# Nanobody design against a DUF1090 family protein from Phyllobacteriaceae

Target sequence: MRQQLARHCAVRGKSALAVILLFAAPGLGFAQDEDRSTLPKDVRAFMERRDECDHFRNEEAYDEARGVEIEKGVAKFCTGTDAELESLRQRHRRDPAVTKALSSYEADIE

Starting nanobody, numbered sequentially along the chain: DVQLVESGGGLVQPGGSLRLSCAASESISGILALAWYRQGPGEQRELVAVIVSDGDTYYADSVKGRFTISRDNAKNMVYLLMSNLRPEDTAVYYCNRLRSGPWGQGTQVTVSS

The predicted pose of the binder on its target:
């Protein structure tokens, strides 16, 4: 039963978020934005951009037009992401919440 | 797989210009995105510029407004026109597909007074 853990590479599917389902408010969506609301602004901005990067770079095109859109998404959202991740890990190296939040992102993906 | 060979590097003074060339061993018309990367001394390789098959272009913030990527599908060439060069642009420059492919030897660009 590892399929939910396989989605953990997107960070958004962590089992810890299943505990956060104590919100018990399915119509509110998941509290990913609330979980991130206490993180520094630079970390939150990185995570939003990098999540788009990870979405596009891990997608397989179902046709050529989608392939073009995927390449554009990668170019737009992934450019500079390796250096930004390294910089944020160094800047916030003493912040356990940031360290945990950034731990699921893969380095050297450009 | 397609082989990409970089050329056109050299020594240039700050403020100078260079045009890098990337010659492909096969047709590039079917390649959806081509890119220039660079790697400075002791640094990670970084994406510099992308050209998509529909002609759209994307640039790293550090080079935006100074560098221009282009492609000539009939000649199987990709180019990087670099203007207003700075010492920070010193690197080995590589041409590749955006999302994968083997790396060539690159071409050295050195910006020094």
């Amino acid at each position: 039963m590892r399929q939910q853990l396989a989605r953990h590479c997107a960070v958004r599917g962590k089992s810890a978020l299943a505990v956060i389902l104590l919100f018990a408010a399915p119509g509110l969506g998941f509290a990913q934005d609330e979980d991130r609301s206490t993180l520094p602004k630079d970390v939150r901005a990185f995570m939003e951009r990098r999540d788009e990067c990870d979405h596009f770079r891990n997608e397989e095109a179902y046709d050529e037009a989608r392939g073009v859109e995927i390449e554009k998404g990668v170019a737009k959202f992934c450019t500079g992401t390796d250096a930004e991740l390294e910089s944020l890990r160094q800047r916030h190296r003493r912040d356990p919440a940031v360290t945990k939040a950034l731990s699921s992102y893969e380095a050297d993906i450009e | 797989d397609v082989q990409l060979v970089e050329s056109g590097g050299g020594l240039v003074q700050p403020g100078g210009s260079l045009r890098l060339s990337c010659a492909a061993s096969e047709s590039i018309s079917g390649i959806l995105a081509l890119a220039w990367y660079r790697q400075g001394p002791g640094e990670q390789r970084e994406l510099v510029a992308v050209i998509v098959s529909d002609g759209d272009t994307y640039y790293a913030d550090s080079v935006k407004g100074r560098f221009t990527i282009s492609r000539d599908n009939a000649k199987n060439m990709v180019y990087l026109l670099m203007s207003n060069l700075r010492p920070e642009d010193t690197a080995v420059y590589y041409c590749n597909r955006l999302r994968s492919g083997p790396w060539g030897q690159g071409t050295q660009v050195t910006v020094s007074s």

All structures were modelled, and each mutation's effect on binding was computed rather than measured.

Step 1. The consequence of V50F/V52M/D56P was greatly weakened predicted binding. In the starting CDR2, V50 lay against target A75, V52 touched target K72, and D56 formed a salt bridge with that lysine. The variant could not be placed reliably. Two larger side chains may have crowded the target helix, while proline removed a charge and constrained the loop. The starting design was kept.

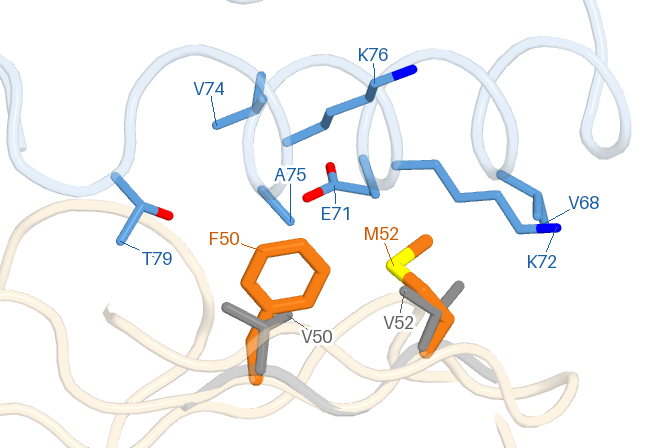
V50F and V52M near target K72, A75 and T79, with the designs superimposed, old side chains gray, new ones orange and target residues blue. The close-ups each come from a single predicted structure, whose polar contacts are dashed; the description keeps to bonds found in a majority of the models.

Step 2. The D56G/Y58P variant's predicted affinity was far lower than that of the starting design, which stayed the best design so far. Besides the D56 salt bridge, this CDR2 pair removed a tyrosine that spanned target K72, A75 and K76. No dependable complex emerged. Proline offers much less surface than an aromatic ring and may also have distorted the backbone.

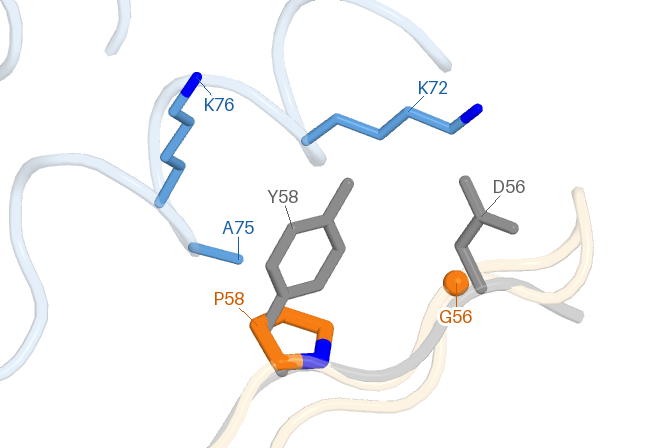
D56G and Y58P near target K72, A75 and K76, with the designs superimposed.

Step 3. Variant V50S/V52W/R99W had a much lower predicted affinity than the starting design and was dropped. In CDR3, R99 had hydrogen-bonded to the backbone of target R57, paired with target E71 and rested against target V74. Tryptophan cannot form that salt bridge, and both CDR2 valines changed size at the same time. With the binding mode uncertain, no single cause stood out.

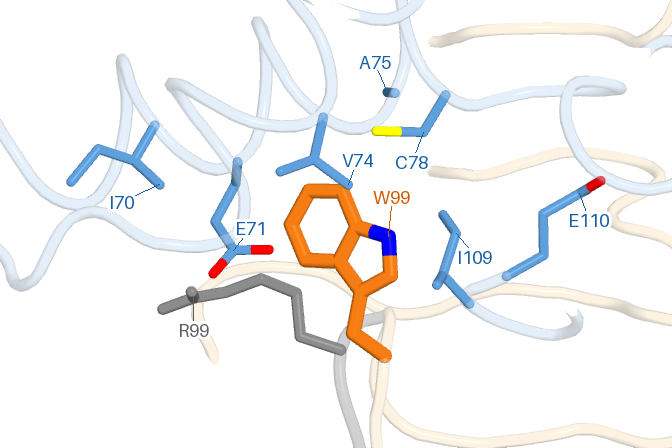
R99W near target I70, E71 and V74, with the designs superimposed.

Step 4. V50T/V52I strengthened predicted binding and became the best design so far. T50 kept valine's contact with target A75 and added a hydrogen bond to target T79, while I52 reached A75 as well as K72. Both mutations preserved a compact, beta-branched shape, which probably let them add interactions without crowding. Binder Y58 also gained contact with T79. The improvement came even though binder D56 lost its hold on K72, L32 left target G67, and framework D61 approached the like-charged target E84.

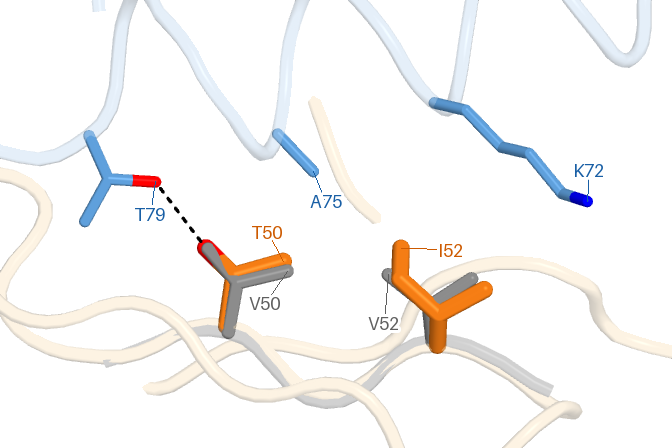
V50T and V52I near target K72, A75 and T79, with the designs superimposed.

Step 5. The G30S/L34I/G101T variant was predicted to bind more weakly than the step 4 design and was set aside. Positions 30 and 34 in CDR1 and 101 in CDR3 made no lasting contact with the target before or after, so contacts did not explain the loss. Replacing glycines can restrict loop shape, which was one possible cause.

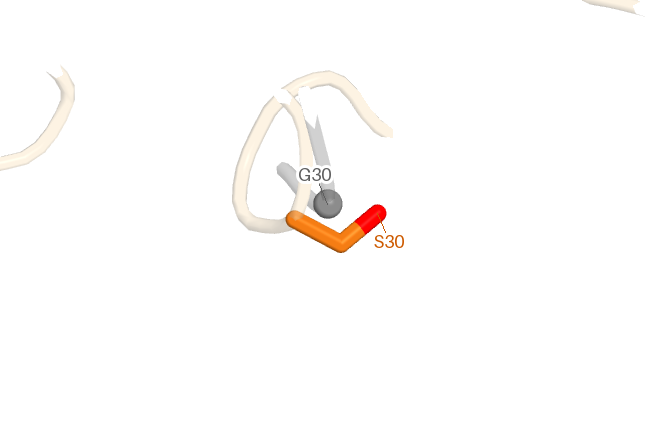
G30S, with no target residue near enough to be drawn.

Step 6. For variant L32N/A33S/Y58E, predicted affinity was far below that of the best design so far. In CDR1, L32 had covered target V68, E71 and K72, and A33 had touched E71. In CDR2, Y58 had covered target A75, K76 and T79. All three replacements were more polar and probably gave up nonpolar contact, although glutamate might have been expected to suit K76. The variant had no reliable placement and was discarded.

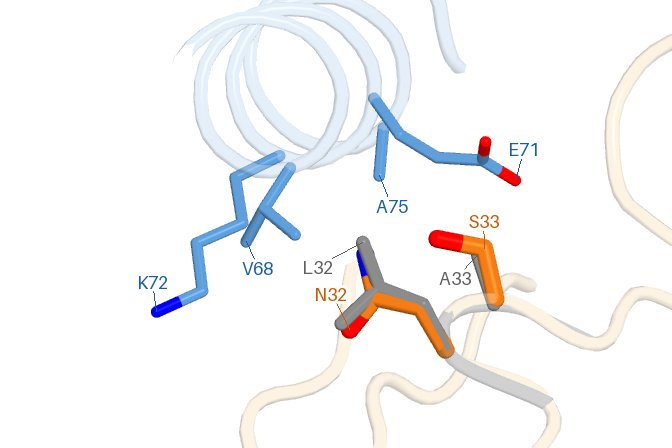
L32N and A33S near target V68, E71 and K72, with the designs superimposed.

Step 7. Y58I/Y59F/L98R sharply weakened predicted binding and was not kept. Binder Y59 had only grazed target T79, but L98 in CDR3 had sat on target V74 and A75. Arginine brought a charge to that hydrophobic patch, while isoleucine at 58 lacked tyrosine's broad face. Either could have been costly, and the modelled complex was too uncertain to tell.

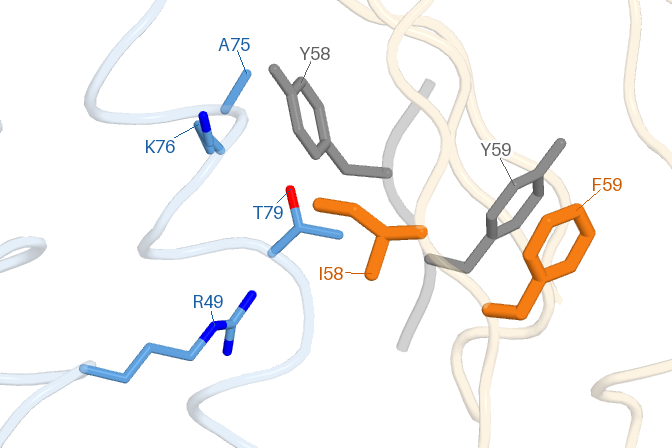
Y58I and Y59F near target A75, K76 and T79.

Step 8. The T50L/I52W variant's predicted affinity was much lower than that of the step 4 design, which remained in place. Leucine could not supply the hydrogen bond from T50 to target T79, and tryptophan was far bulkier than the isoleucine beside target K72 and A75. No trustworthy pose was found. As in step 1, enlarging both residues may have overfilled the space against the helix.

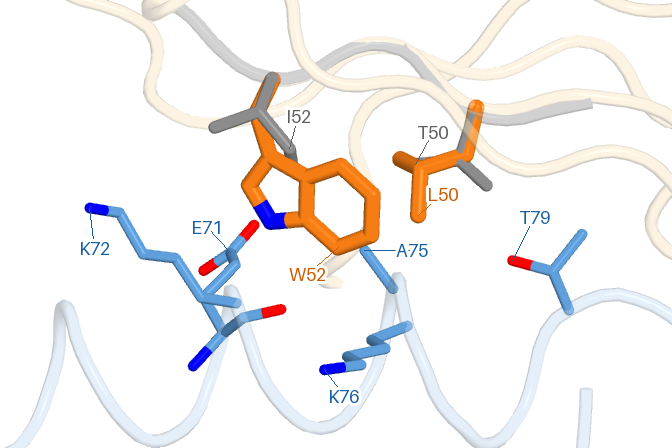
T50L and I52W near target K72, A75 and T79, with the designs superimposed.

Step 9. Variant Y58K/Y59F/R99K fell far short of the best design so far in predicted affinity and was dropped. Its placement was unresolved. Lysine at 58 replaced the ring next to target K76 with a like charge. Lysine at 99 kept arginine's charge but lacked the guanidinium group, which may have been needed to reach the backbone of target R57.

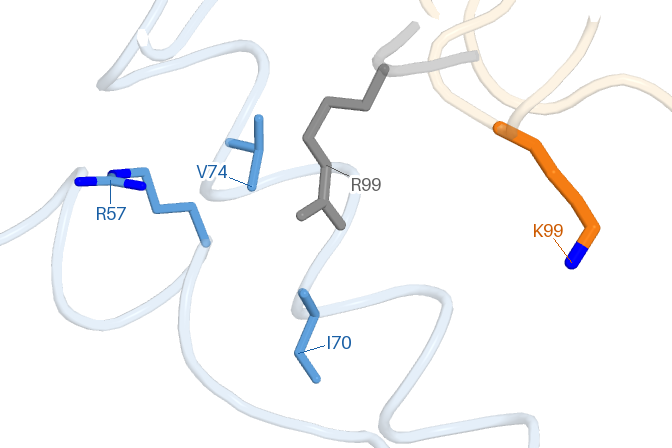
R99K near target R57, I70 and V74, with the designs superimposed.

Step 10. The result of L32K/I52L/Y58S was much weaker predicted binding, and the step 4 design stood. All three original binder residues had lain along the target helix, between V68 and T79. Lysine might have paired with target E71 but risked repulsion from K72, leucine shifted the branch point at 52, and serine removed the ring at 58. The model gave no clear pose to separate these effects.

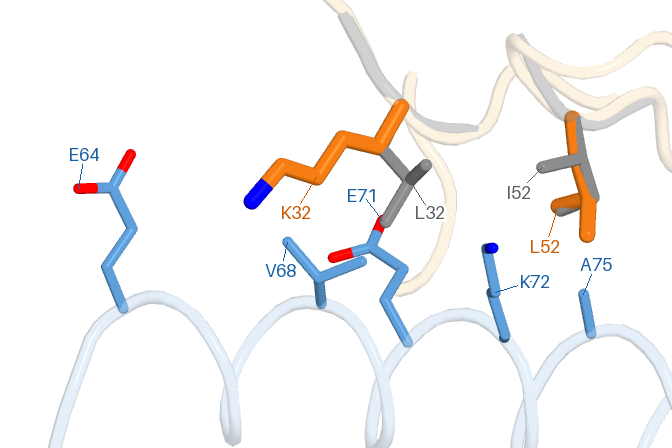
L32K and I52L near target V68, E71, K72 and A75, with the designs superimposed.

Step 11. The G30S/L32I variant's predicted affinity was higher than that of the step 4 design, making it the best design so far. S30, like the glycine, stayed clear of the target. I32 still touched target V68 and E71, though no longer K72, and binder A33 traded its packing against E71 for a backbone hydrogen bond to it. A subtle reshaping of CDR1 that kept position 32 hydrophobic may have helped, but neither mutation was tested alone.

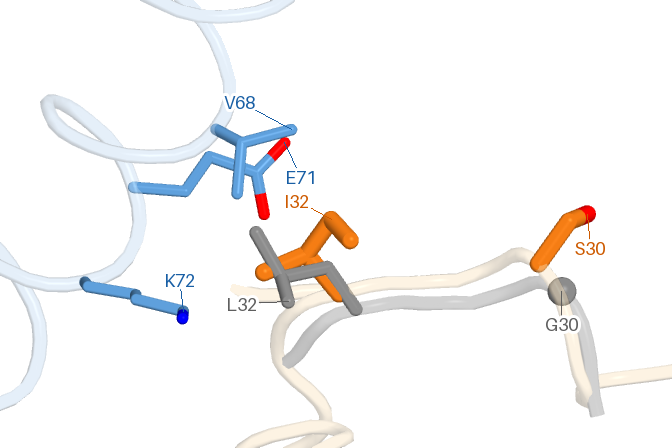
G30S and L32I, with target V68, E71 and K72.

Step 12. Variant T50M/L98W/R99Y had far lower predicted affinity than the step 11 design and was not carried forward. Methionine removed the hydroxyl that bonded to target T79, and two aromatic rings replaced the CDR3 pair that met target V74, A75 and R57. The variant could not be positioned with confidence, perhaps because the extra bulk did not fit around V74.

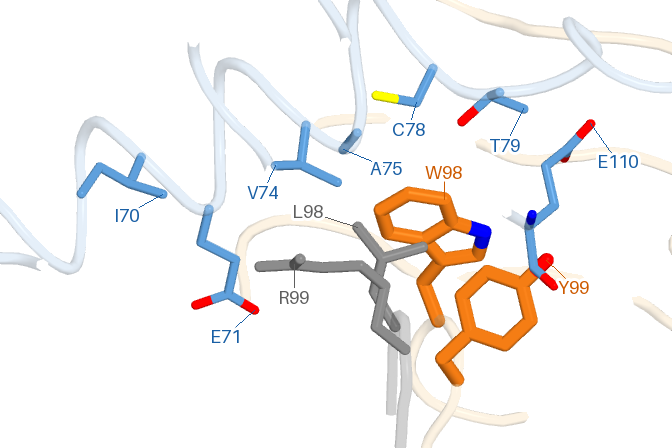
L98W and R99Y near target E71, V74 and A75.

Step 13. I52R/R99S greatly weakened predicted binding and was discarded. Arginine at 52 put a long, positive side chain where isoleucine had touched target K72 and A75. Serine at 99 was probably too short to bridge target V74 and the R57 backbone. Both explanations remained tentative because no reliable complex was obtained.

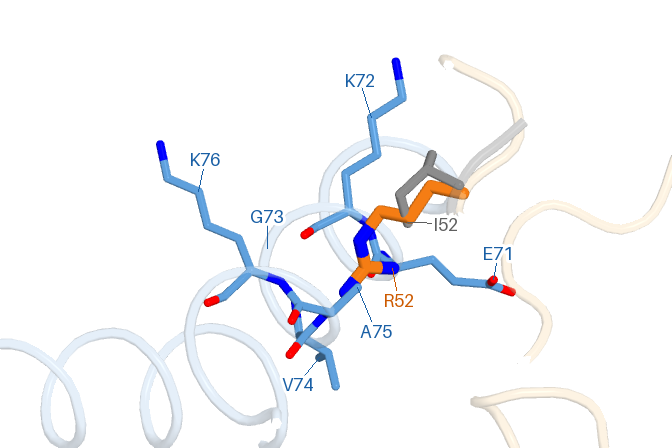
I52R near target E71, K72 and A75, with the designs superimposed.

Step 14. The Y59W/L98E variant was predicted to bind far more weakly than the best design so far and was dropped. W59 only brushed target T79, as tyrosine had. E98 lost leucine's contacts with target V74 and A75 and sat near the like-charged E71, making it the likelier cause. The nanobody shifted, losing the hydrogen bonds from T50 to target T79 and from A33 to E71, along with framework L47's contact with target E110. New packing against target G67 and E71 apparently did not compensate.

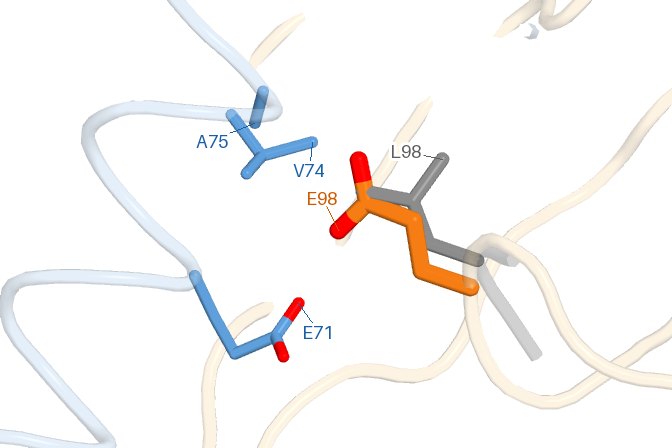
L98E near target E71, V74 and A75.

Step 15. For variant Y59L/R99W, predicted affinity was far lower than for the step 11 design, which was retained. L59 remained marginal to target T79. W99 lay against target R57 and V74, and binder A33 regained packing against target E71, but the hydrogen bond to the R57 backbone was gone. This suggested that bulk could not replace arginine's polar contact, although Y59L may have contributed.

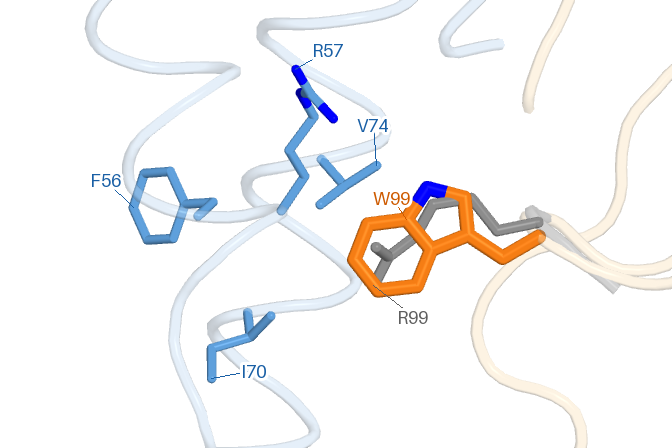
R99W near target F56, R57, I70 and V74.

Step 16. L34I/D54G/T57A strengthened predicted binding and became the best design so far. Binder positions 34 and 57 had no steady target contact in either form, and G54 gave up aspartate's salt bridge with target K72. Binder A33 gained packing against target E71, while I52 lost A75. These contacts did not account for the gain, which may have come from loop shape. With G30S and L34I now both in improved designs, G101T became the main suspect for step 5.

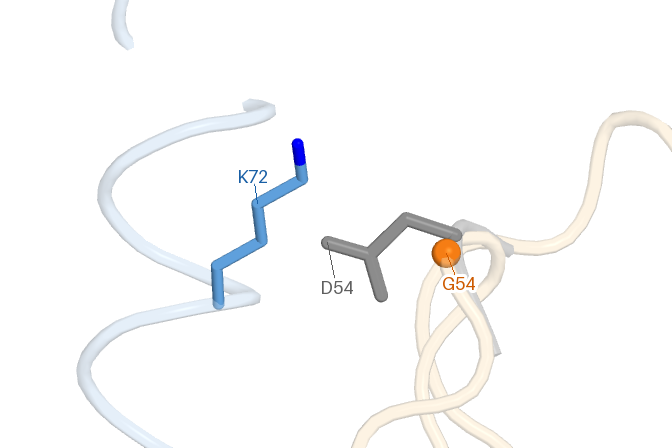
D54G near target K72.

Step 17. The T50R/Y58R/L98Y variant's predicted affinity was far below that of the step 16 design, and it was not kept. Two arginines replaced the CDR2 residues covering target A75, K76 and T79, adding positive charge near the target's lysines. Tyrosine at 98 added bulk against target V74 and A75. Repulsion and crowding were both plausible, but the pose was too uncertain to confirm either.

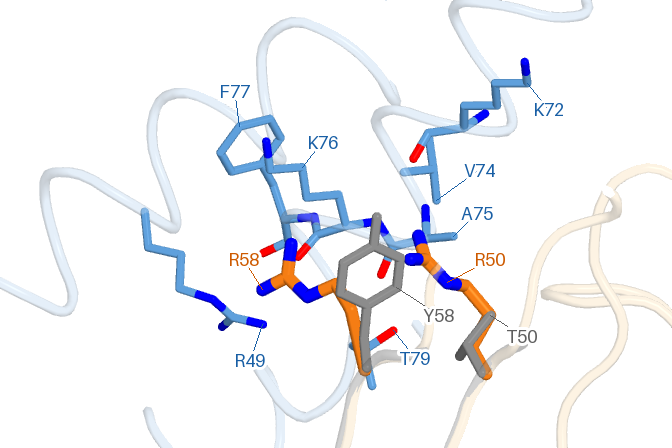
T50R and Y58R near target K72, A75, K76 and T79.

The best design overall came from step 16 and carried G30S/L32I/L34I/V50T/V52I/D54G/T57A. It had a confidently modelled interface and was predicted to bind far better than the start.

Final sequence: DVQLVESGGGLVQPGGSLRLSCAASESISSIIAIAWYRQGPGEQRELVATIISGGDAYYADSVKGRFTISRDNAKNMVYLLMSNLRPEDTAVYYCNRLRSGPWGQGTQVTVSS

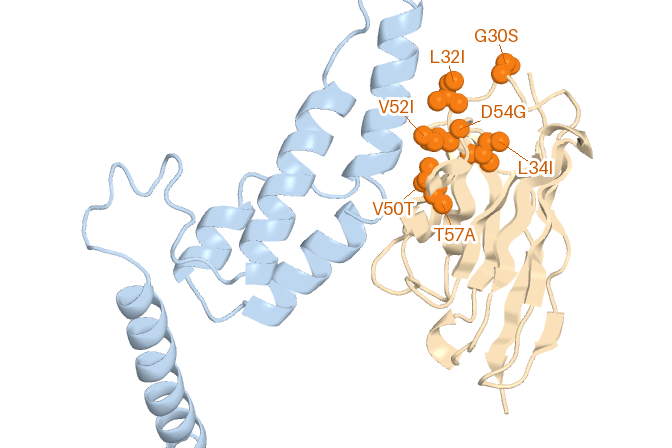
The final complex, with the target pale blue, the binder pale orange and side chains that differ from the start as orange spheres.

The predictions favored compact, largely nonpolar side chains along the target helix from V68 to K76. In the final design, binder I32 covered target V68, E71 and K72, I52 touched K72, and L98 sat on V74 and A75. Y58 laid an aromatic ring across target A75, K76 and T79, while framework L47 met T79 and E110. Three hydrogen bonds completed the interface: binder T50 to target T79, the binder A33 backbone to target E71, and binder R99 to the target R57 backbone.

The favored choices were therefore isoleucine at binder positions 32 and 52, a small residue at 33, threonine at 50, tyrosine at 58, leucine at 98 and arginine at 99. Salt bridges to target K72 appeared dispensable, and the closeness of binder D61 to target E84 was tolerated. The predictions disfavored bulk at 50 and 52, charge at 32, 52 or 98, and any tested replacement of Y58, L98 or R99. Because every step combined mutations, these preferences were inferred from groups and not established residue by residue.